Mutating a minibinder against a DUF4258 protein

The target is a DUF4258 domain-containing protein from Gammaproteobacteria, possibly a single domain of it. Its binding site combines nonpolar side chains on strands and loops with a serine-bearing loop, lysines and a charged helix.

Target sequence: MEKTEPSVISEFPLSIQSAKNLIRDLSENHSTRIKFSKHARERLLERDITLTQVFSVLSSRSSRFFEQPWLTPSGDWAMSLEGIAAGDSIRIPLVLKRLESDPSVLIITVIGL

Starting binder, 63 residues: QISEEEFIEAIKEFAKSFSKEKIKKNAEELAKLFKEDFPDEFEDFDDEETEDFIYFFVYIFLQ

Here is the predicted structure of the unmutated complex.
Amino acid sequence: MEKTEPSVISEFPLSIQSAKNLIRDLSENHSTRIKFSKHARERLLERDITLTQVFSVLSSRSSRFFEQPWLTPSGDWAMSLEGIAAGDSIRIPLVLKRLESDPSVLIITVIGL
Amino acid sequence: QISEEEFIEAIKEFAKSFSKEKIKKNAEELAKLFKEDFPDEFEDFDDEETEDFIYFFVYIFLQ
């Protein structure tokens, strides 16, 4: 493979489809780029939501934006994805950090619906 | 070690004193204060990631 790094997107403003494609690529092929705060990990335990369910929502083509991408003051992209995994409806607020060659996703929290 | 409830309450109390515009303006300073007070929350995060986390987390509670 000519490139071992995840795909990067430099377009501005970030399109909905580009955001979904990048998040899916990161979650499926570069899962170490999906970061969870201590709060997010504790929320998963409290709600009996598994990491497998979170990654399912992140990678699913059927997930929809509850909140479409918008810019943080730092210039990264905040959004919320919502989907169904293993019978649970889950909403995931997240930030997509778009460094030129080093994208990552910060999971803010996980909300059971 | 702090509880999740204590962490959330601290963010809510801080957010009560600021509009969304003030929080946007002060996100870097807020991130530094919270990393200092709650280091375990952000041990895997760099400064920019901490700023993004705090900003969006507070934004959620201001909704």
């Amino acid at each position: 493979m000519e490139k071992t790094e995840p795909s990067v997107i430099s377009e501005f403003p970030l399109s909905i489809q580009s955001a979904k494609n990048l998040i899916r690529d990161l979650s499926e092929n570069h899962s170490t780029r999906i970061k969870f705060s201590k709060h997010a990990r504790e929320r998963l335990l409290e709600r009996d939501i598994t990491l497998t369910q979170v990654f399912s929502v992140l990678s699913s083509r059927s997930s929809r934006f509850f909140e479409q991408p918008w810019l943080t003051p730092s210039g990264d992209w905040a959004m919320s994805l919502e989907g169904i995994a293993a019978g649970d409806s889950i909403r995931i607020p997240l930030v997509l950090k778009r460094l030129e060659s080093d994208p990552s996703v910060l999971i803010i929290t996980v909300i059971g619906l | 070690q702090i509880s999740e409830e204590e962490f959330i309450e601290a963010i809510k109390e801080f957010a009560k004193s600021f509009s969304k515009e003030k929080i946007k303006k002060n996100a870097e300073e807020l991130a530094k204060l919270f990393k200092e007070d709650f280091p375990d929350e952000f041990e895997d995060f760099d400064d920019e990631e901490t700023e993004d986390f705090i900003y969006f987390f507070v934004y959620i509670f201001l909704q």

All structures and binding effects here are computed, and however plausible, none has been measured.

At the start, the binder's third helix lies across target Trp70, Pro93, Val95 and Ile108. The preceding loop runs past target Lys35 and Ser37, and the first helix reaches target His39. Every mutation is in the binder, and each round starts from the best design so far, the template.

Round 1. Following p.Glu28Lys, p.Glu51Thr and p.Phe56Val, the binder is predicted to bind more strongly, and becomes the template. In the third helix, Phe56 had spread across target residues including Trp70, Pro93, Val95 and Ile108, whereas Val56 reaches only Ile108. Thr51 gives up a hydrogen bond to target Ser74, and Lys28, in the second helix, makes no lasting contact. Binder Tyr55 gains contact with target Thr72, so the helix may settle better with less bulk, though the mutations cannot be credited separately.

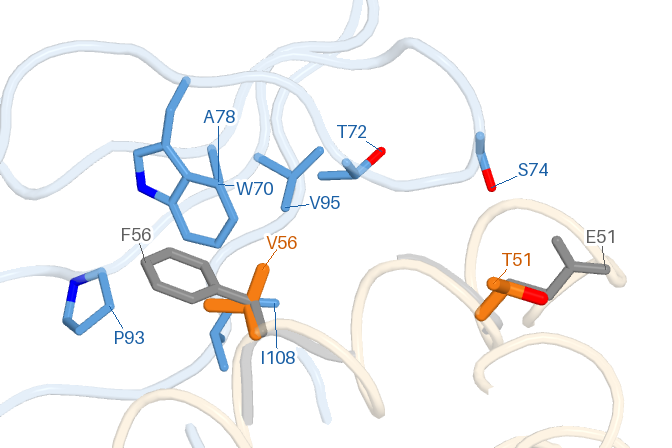
Close-up of p.Phe56Val and p.Glu51Thr, old side chains gray and new ones orange, with target residues including Trp70, Ser74 and Ile108 in blue. These views use one predicted model apiece and draw its polar contacts as dashes; only those that persist from model to model count as bonds in the text.

Round 2. Here the binder carries p.Phe45Trp and p.Phe57Leu, and roughly matches the template in modelled binding. In the loop, Trp45 keeps target Ser37 and Leu106 but leaves Lys35. In the third helix, Leu57 keeps target Ile108 but leaves His39, which binder Ile8 now meets. These shifts may offset one another, and the template stays.

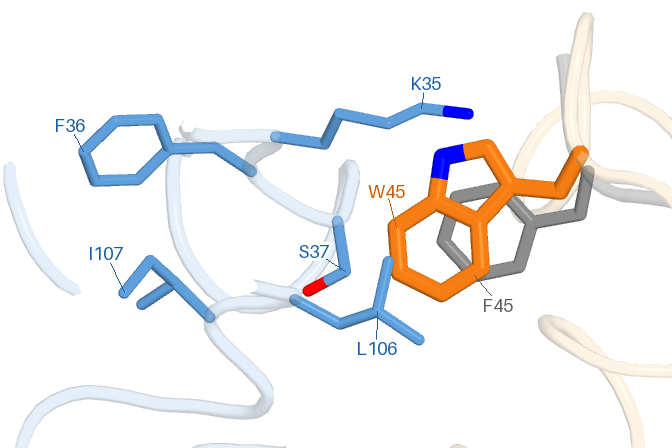
Mutation p.Phe45Trp beside target Lys35, Ser37 and Leu106.

Round 3 tries p.Asp52His and p.Val56Lys; binding drops sharply, per model. Binder Asp52, in the third helix, had hydrogen-bonded to target Thr72 and Ser74, and Val56 had rested on target Ile108. The variant cannot be placed reliably and is dropped. A ring in a close polar fit, or a charge on a nonpolar patch, could be responsible.

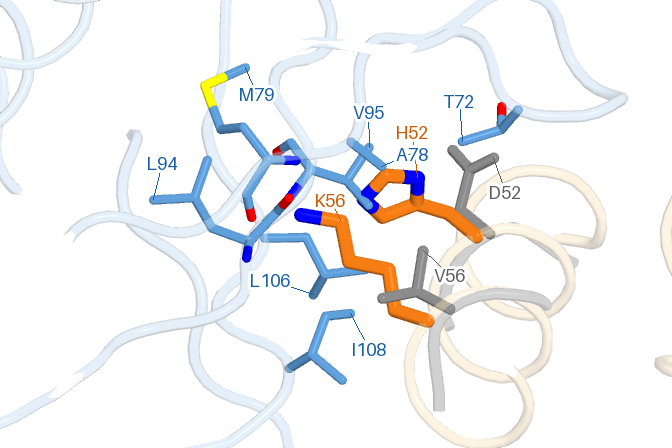
Mutations p.Asp52His and p.Val56Lys laid onto the template's pose, near target Thr72, Val95 and Ile108.

Round 4. Predicted binding under p.Lys24Glu and p.Glu48Ser is improved, and both are kept. Binder Glu48, in the third helix, had lain against target Ser74 and near the negative Asp76. Serine only brushes them, plausibly relieving repulsion, although binder Asp46 loses its salt bridge to target Lys97. Position 24, in the second helix, grazes target Pro73 with either charge.

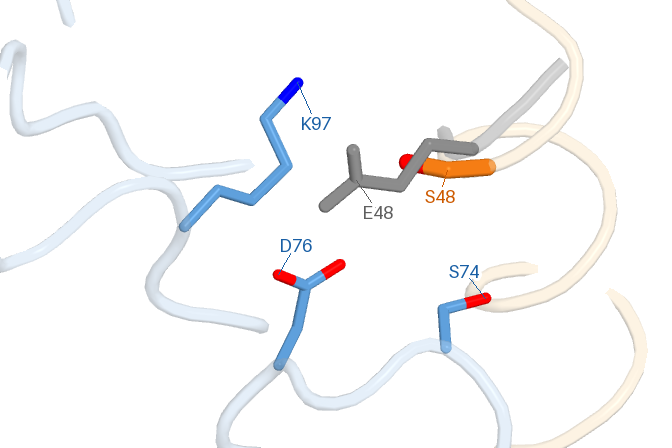
Mutation p.Glu48Ser with target Ser74, Asp76 and Lys97.

Round 5. In silico, the affinity of the p.Thr50Ile and p.Phe61Leu variant declines steeply, so the template stands. Neither third-helix position holds the target before or after, and direct contacts do not explain the loss. Binder Tyr55 loses its hydrogen bond to target Trp70 and its contact with Thr72, which may reflect a shifted helix.

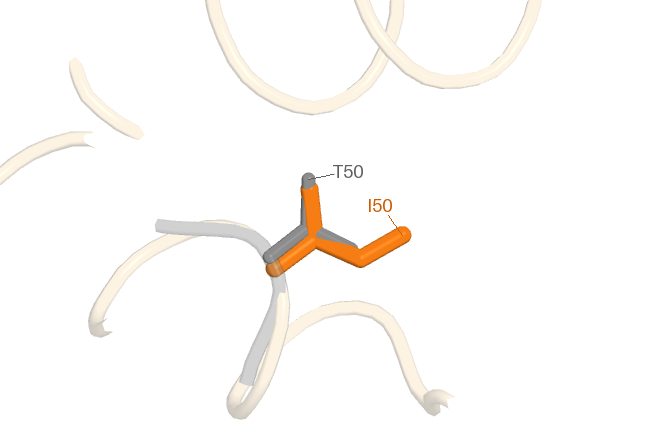
Mutation p.Thr50Ile, with no target residue near enough to draw.

Round 6. Following p.Glu43Lys, p.Ile60Val and p.Phe61Leu, the binder is expected to bind about as strongly as before, and the template is unchanged. Val60, in the third helix, still reaches target Pro93, while loop position 43 and position 61 stay clear of the target. Since Leu61 is tolerated here, suspicion for the previous loss falls on Ile50.

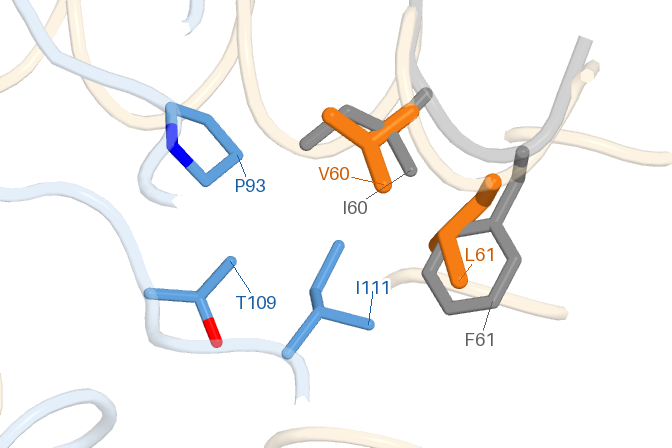
Mutations p.Ile60Val and p.Phe61Leu with target Pro93, Thr109 and Ile111.

Round 7. This binder carries p.Phe45Tyr, p.Asp52Pro and p.Phe53Ile, and is predicted to fall far short of the template. It has no dependable pose and is discarded. Binder Phe45 had touched target Lys35, Ser37 and Leu106, and binder Phe53 had covered target Ser37, His39 and Ile108. Proline cannot reproduce the Asp52 hydrogen bond to target Thr72 and tends to break helices, making it a likely contributor.

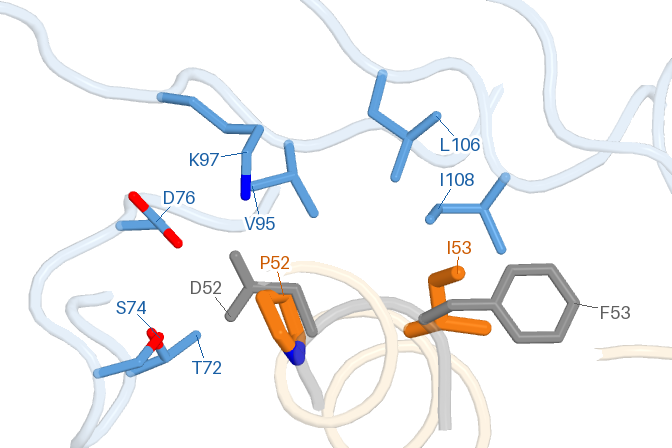
Mutations p.Asp52Pro and p.Phe53Ile laid onto the template's pose, near target Thr72, Val95 and Ile108.

Round 8 tries p.Gln1Tyr, p.Asp44Glu and p.Thr51Ser; modelled binding falls heavily, and none is kept. In the loop, Glu44 retains the backbone hydrogen bond to target Lys35 and adds a salt bridge to Arg41. Binder Tyr1 skims target Lys38, and Ser51 leaves target Ser74. Binder Asp52 replaces Glu49 as the partner of target Lys97, while binder Tyr55 loses its bond to target Trp70 and its contact with Thr72. The new salt bridges apparently do not compensate.

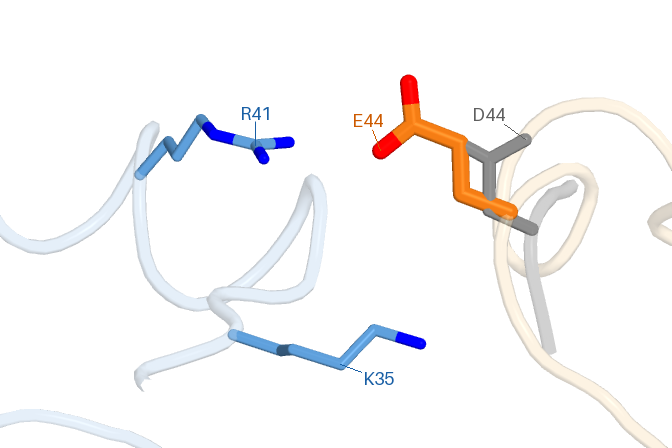
Mutation p.Asp44Glu with target Lys35 and Arg41.

Round 9. Computed binding under p.Glu4Ser and p.Gln63Asn is essentially preserved, and the template stays. Binder Glu4, in the first helix, had hydrogen-bonded to target His39 while sitting near the like-charged Glu42. Ser4 bonds to Glu42 instead, perhaps an even trade. The binder's terminal Asn63 only grazes target Glu67.

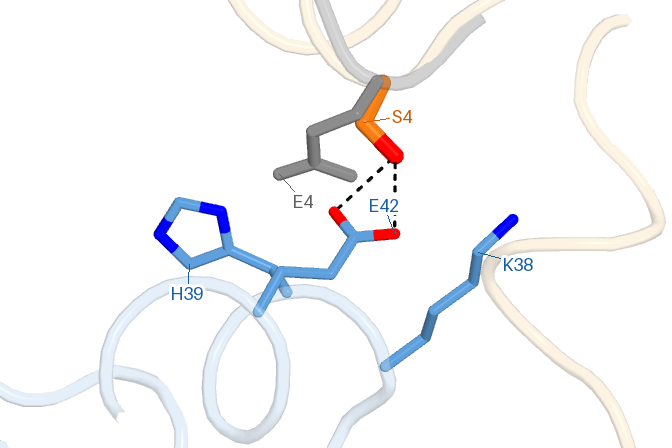
Mutation p.Glu4Ser with target Lys38, His39 and Glu42.

Round 10. In silico, the affinity of the p.Gln1Lys and p.Asp52Asn variant declines, and it is set aside. Lys1 makes no lasting contact. Asn52 keeps the bond to target Thr72 and replaces repulsion from Asp76 with a hydrogen bond, which looks favorable locally. However, binder Tyr55 again loses its bond to target Trp70 and its contact with Thr72, possibly the greater cost.

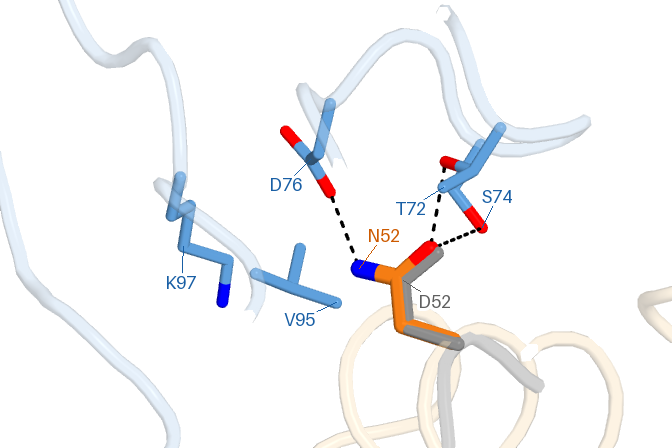
Mutation p.Asp52Asn with target Thr72, Asp76 and Val95.

Round 11. Following p.Glu41Gly, p.Asp44Leu and p.Tyr55Arg, the binder is predicted to bind far more weakly. No reliable pose emerges, and the template stands. Binder Tyr55 had lain against target Trp70, Thr72 and Pro73, a surface that probably suits a ring better than a flexible cation. The loop mutations could also disturb the backbone bond from position 44 to target Lys35.

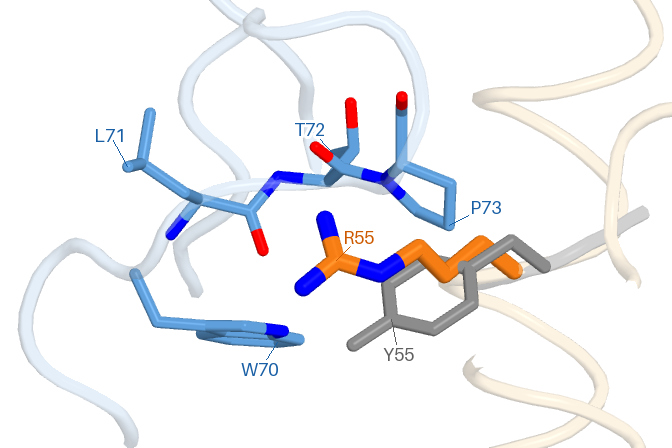
Mutation p.Tyr55Arg laid onto the template's pose, near target Trp70, Thr72 and Pro73.

Round 12. Carrying p.Asp40Glu, p.Glu49Asp and p.Asp52Glu, the binder underperforms the template in modelled binding and is dropped. Loop residue Glu40 pairs with target Lys38, and third-helix Asp49 adds target Arg98 to the salt bridges with Lys35 and Lys97. The longer Glu52 keeps target Thr72 but leaves Val95, and the hydrogen bonds from binder Asp44 and Tyr55 disappear. With every charge conserved, side-chain length seems to matter.

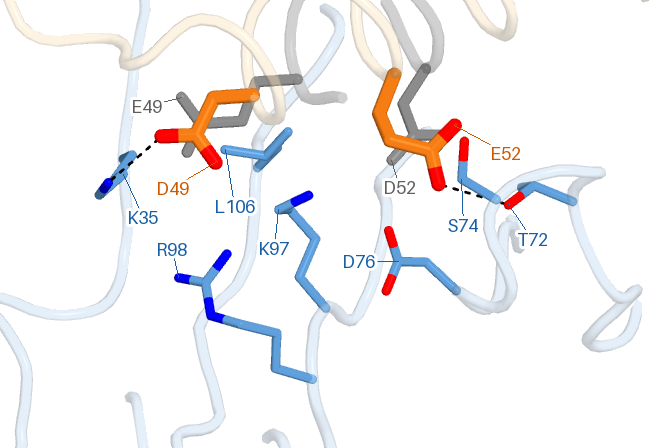
Mutations p.Asp52Glu and p.Glu49Asp with target Lys35, Thr72, Lys97 and Arg98.

Round 13 tries p.Glu4Asp and p.Tyr55Phe; binding drops, per model, and neither is kept. Asp4 behaves much like glutamate, bonding to target His39 near Glu42. Phe55 still lies on target Trp70 and Pro73 but loses the Trp70 hydrogen bond and the Thr72 contact. This suggests a role for the tyrosine hydroxyl, though the pair does not isolate it.

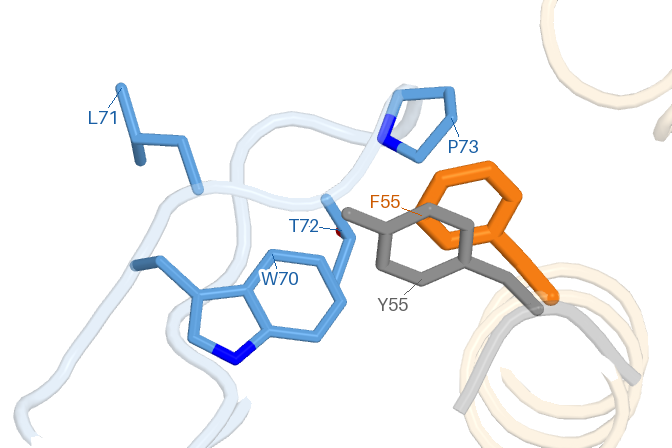
Mutation p.Tyr55Phe with target Trp70, Thr72 and Pro73.

Round 14. Predicted binding under p.Asp52Glu and p.Ile60Val is impaired, leaving the template in place. Val60 retains target Pro93. Glu52 bonds to target Thr72 and Ser74 but again leaves Val95, while binder Phe53 loses target His39 and binder Tyr55 its bond to target Trp70. The extra methylene may displace neighbors along the helix.

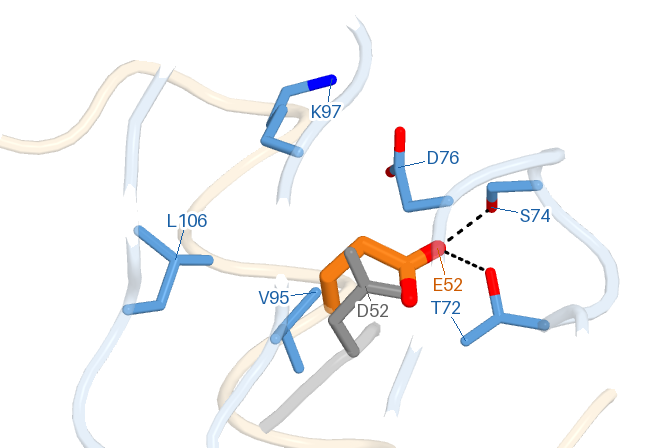
Mutation p.Asp52Glu with target Thr72, Ser74, Asp76 and Val95.

Round 15. In silico, the affinity of the p.Gln1Ser, p.Glu41Lys and p.Phe53Gly variant declines greatly. Its placement is uncertain, and it is discarded. Binder positions 1 and 41 had little or no contact, whereas Phe53 had spanned target Ser37, His39 and Ile108. Glycine removes that ring and favors helices poorly, which is the likeliest explanation.

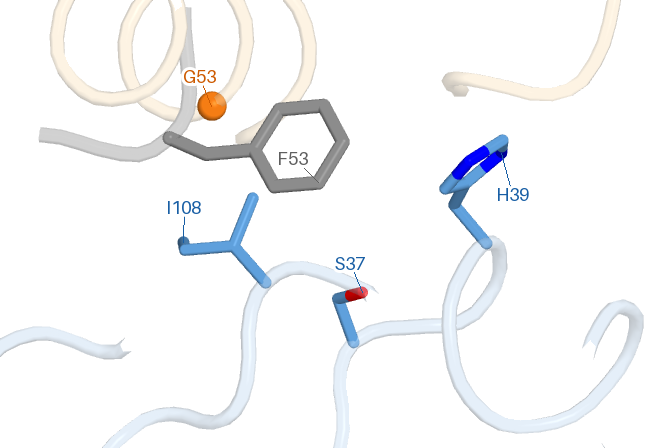
Mutation p.Phe53Gly with target Ser37, His39 and Ile108.

Round 16. Following p.Glu4Arg and p.Asp52Asn, the binder is expected to bind more weakly, and the template stays. Arg4 exchanges the bond to target His39 for salt bridges with Glu42 and Glu46, but approaches target Arg43. Asn52 again bonds to target Thr72 and Asp76, and binder Tyr55 again loses its hydrogen bond. The resemblance to round 10 points toward the shared asparagine.

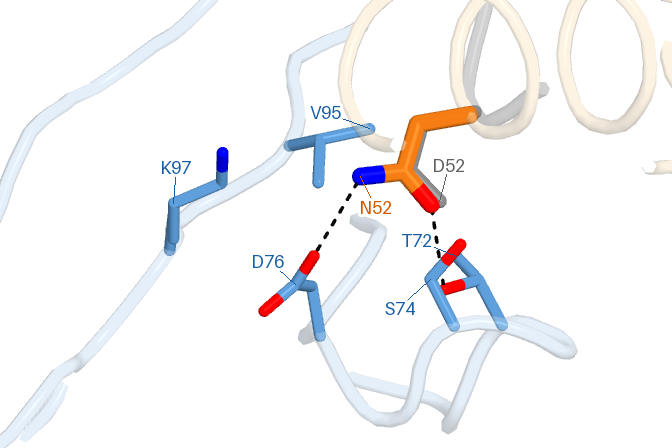
Mutation p.Asp52Asn with target Thr72, Asp76 and Lys97.

Round 17. Here the binder carries p.Phe45Met and p.Phe61Leu, and outperforms the template in predicted binding, taking its place. Where Phe45 had touched target Lys35, Ser37 and Leu106, Met45 touches only Leu106, and Leu61 stays off the interface. The contacts do not explain the gain; a flexible side chain may simply sit more easily in the loop.

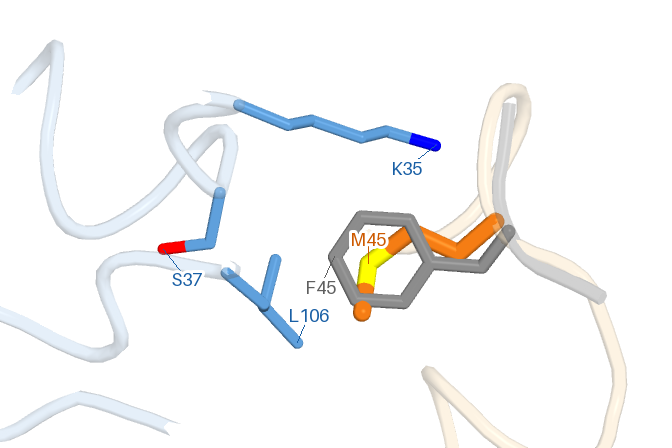
Mutation p.Phe45Met with target Lys35, Ser37 and Leu106.

Round 18 tries p.Glu4Ser, p.Ser17Lys and p.Glu49Asp; binding rises, per model, and all are carried forward. In the outgoing template, Glu49 touches target Lys35 and Lys97 but forms a salt bridge only with Lys35, whereas Asp49 pairs with both. Ser4 bonds to target Glu42 in place of His39, Lys17 in the first helix makes no lasting contact, and binder Met45 leaves target Leu106. Better charge pairing is a plausible cause, with the Asp49 variant of round 12 perhaps held back by Glu52.

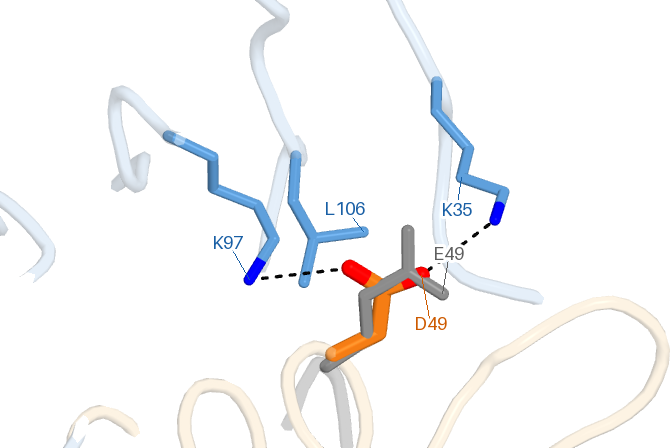
Mutation p.Glu49Asp with target Lys35, Lys97 and Leu106.

Round 19. Computed binding under p.Lys16Gly, p.Thr50Ile and p.Ile60Val is impaired, and none is kept. Val60 still meets target Pro93, and binder positions 16 and 50 stay off the target, so the contacts offer no clear cause. Glycine may loosen the first helix, and Ile50 also accompanies the loss in round 5.

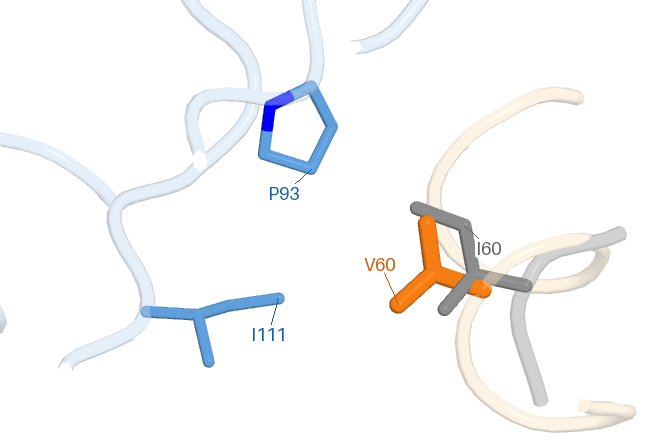
Mutation p.Ile60Val with target Pro93 and Ile111.

The best design overall is the template from round 18, predicted to bind far better than the start and with a confidently modelled interface. It carries p.Glu4Ser, p.Ser17Lys, p.Lys24Glu, p.Glu28Lys, p.Phe45Met, p.Glu48Ser, p.Glu49Asp, p.Glu51Thr, p.Phe56Val and p.Phe61Leu.

Final binder: QISSEEFIEAIKEFAKKFSKEKIEKNAKELAKLFKEDFPDEFEDMDDSDTTDFIYVFVYILLQ

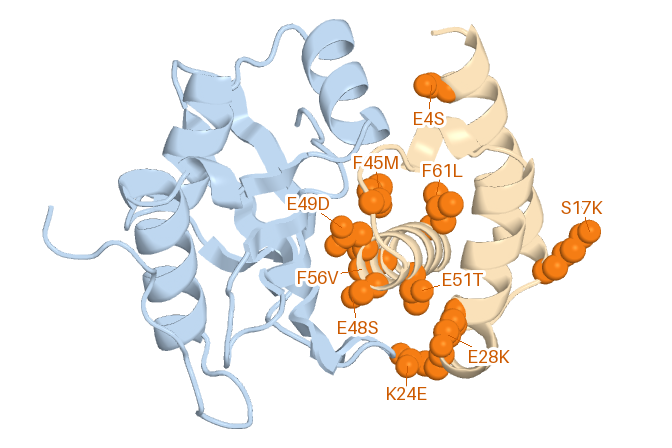
The whole final complex, with the target pale blue, the binder pale orange and side chains that differ from the start as orange spheres.

The predictions favor an interface carried by the binder's third helix, although mutations always come in groups, so each preference is an inference. At its center they favor aspartate at 52 against target Thr72 and Val95, phenylalanine at 53 over target Ser37, His39 and Ile108, and tyrosine at 55 hydrogen-bonded to target Trp70. A small nonpolar residue at 56 suffices for target Ile108, while binder Phe57, Tyr59 and Ile60 cover target His39, Trp70 and Pro93, respectively. Around this center, the predictions favor a short acid at 49 between target Lys35 and Lys97, serines at 4 and 48 facing target Glu42 and Asp76, and methionine at loop position 45.

The predictions disfavor every variant that replaces binder Asp52 or Tyr55, even conservatively, along with those carrying lysine at 56, isoleucine at 50, or a new glycine or proline within a helix. Added salt bridges do not rescue predicted binding in any variant that loses the hydrogen bond between binder Tyr55 and target Trp70.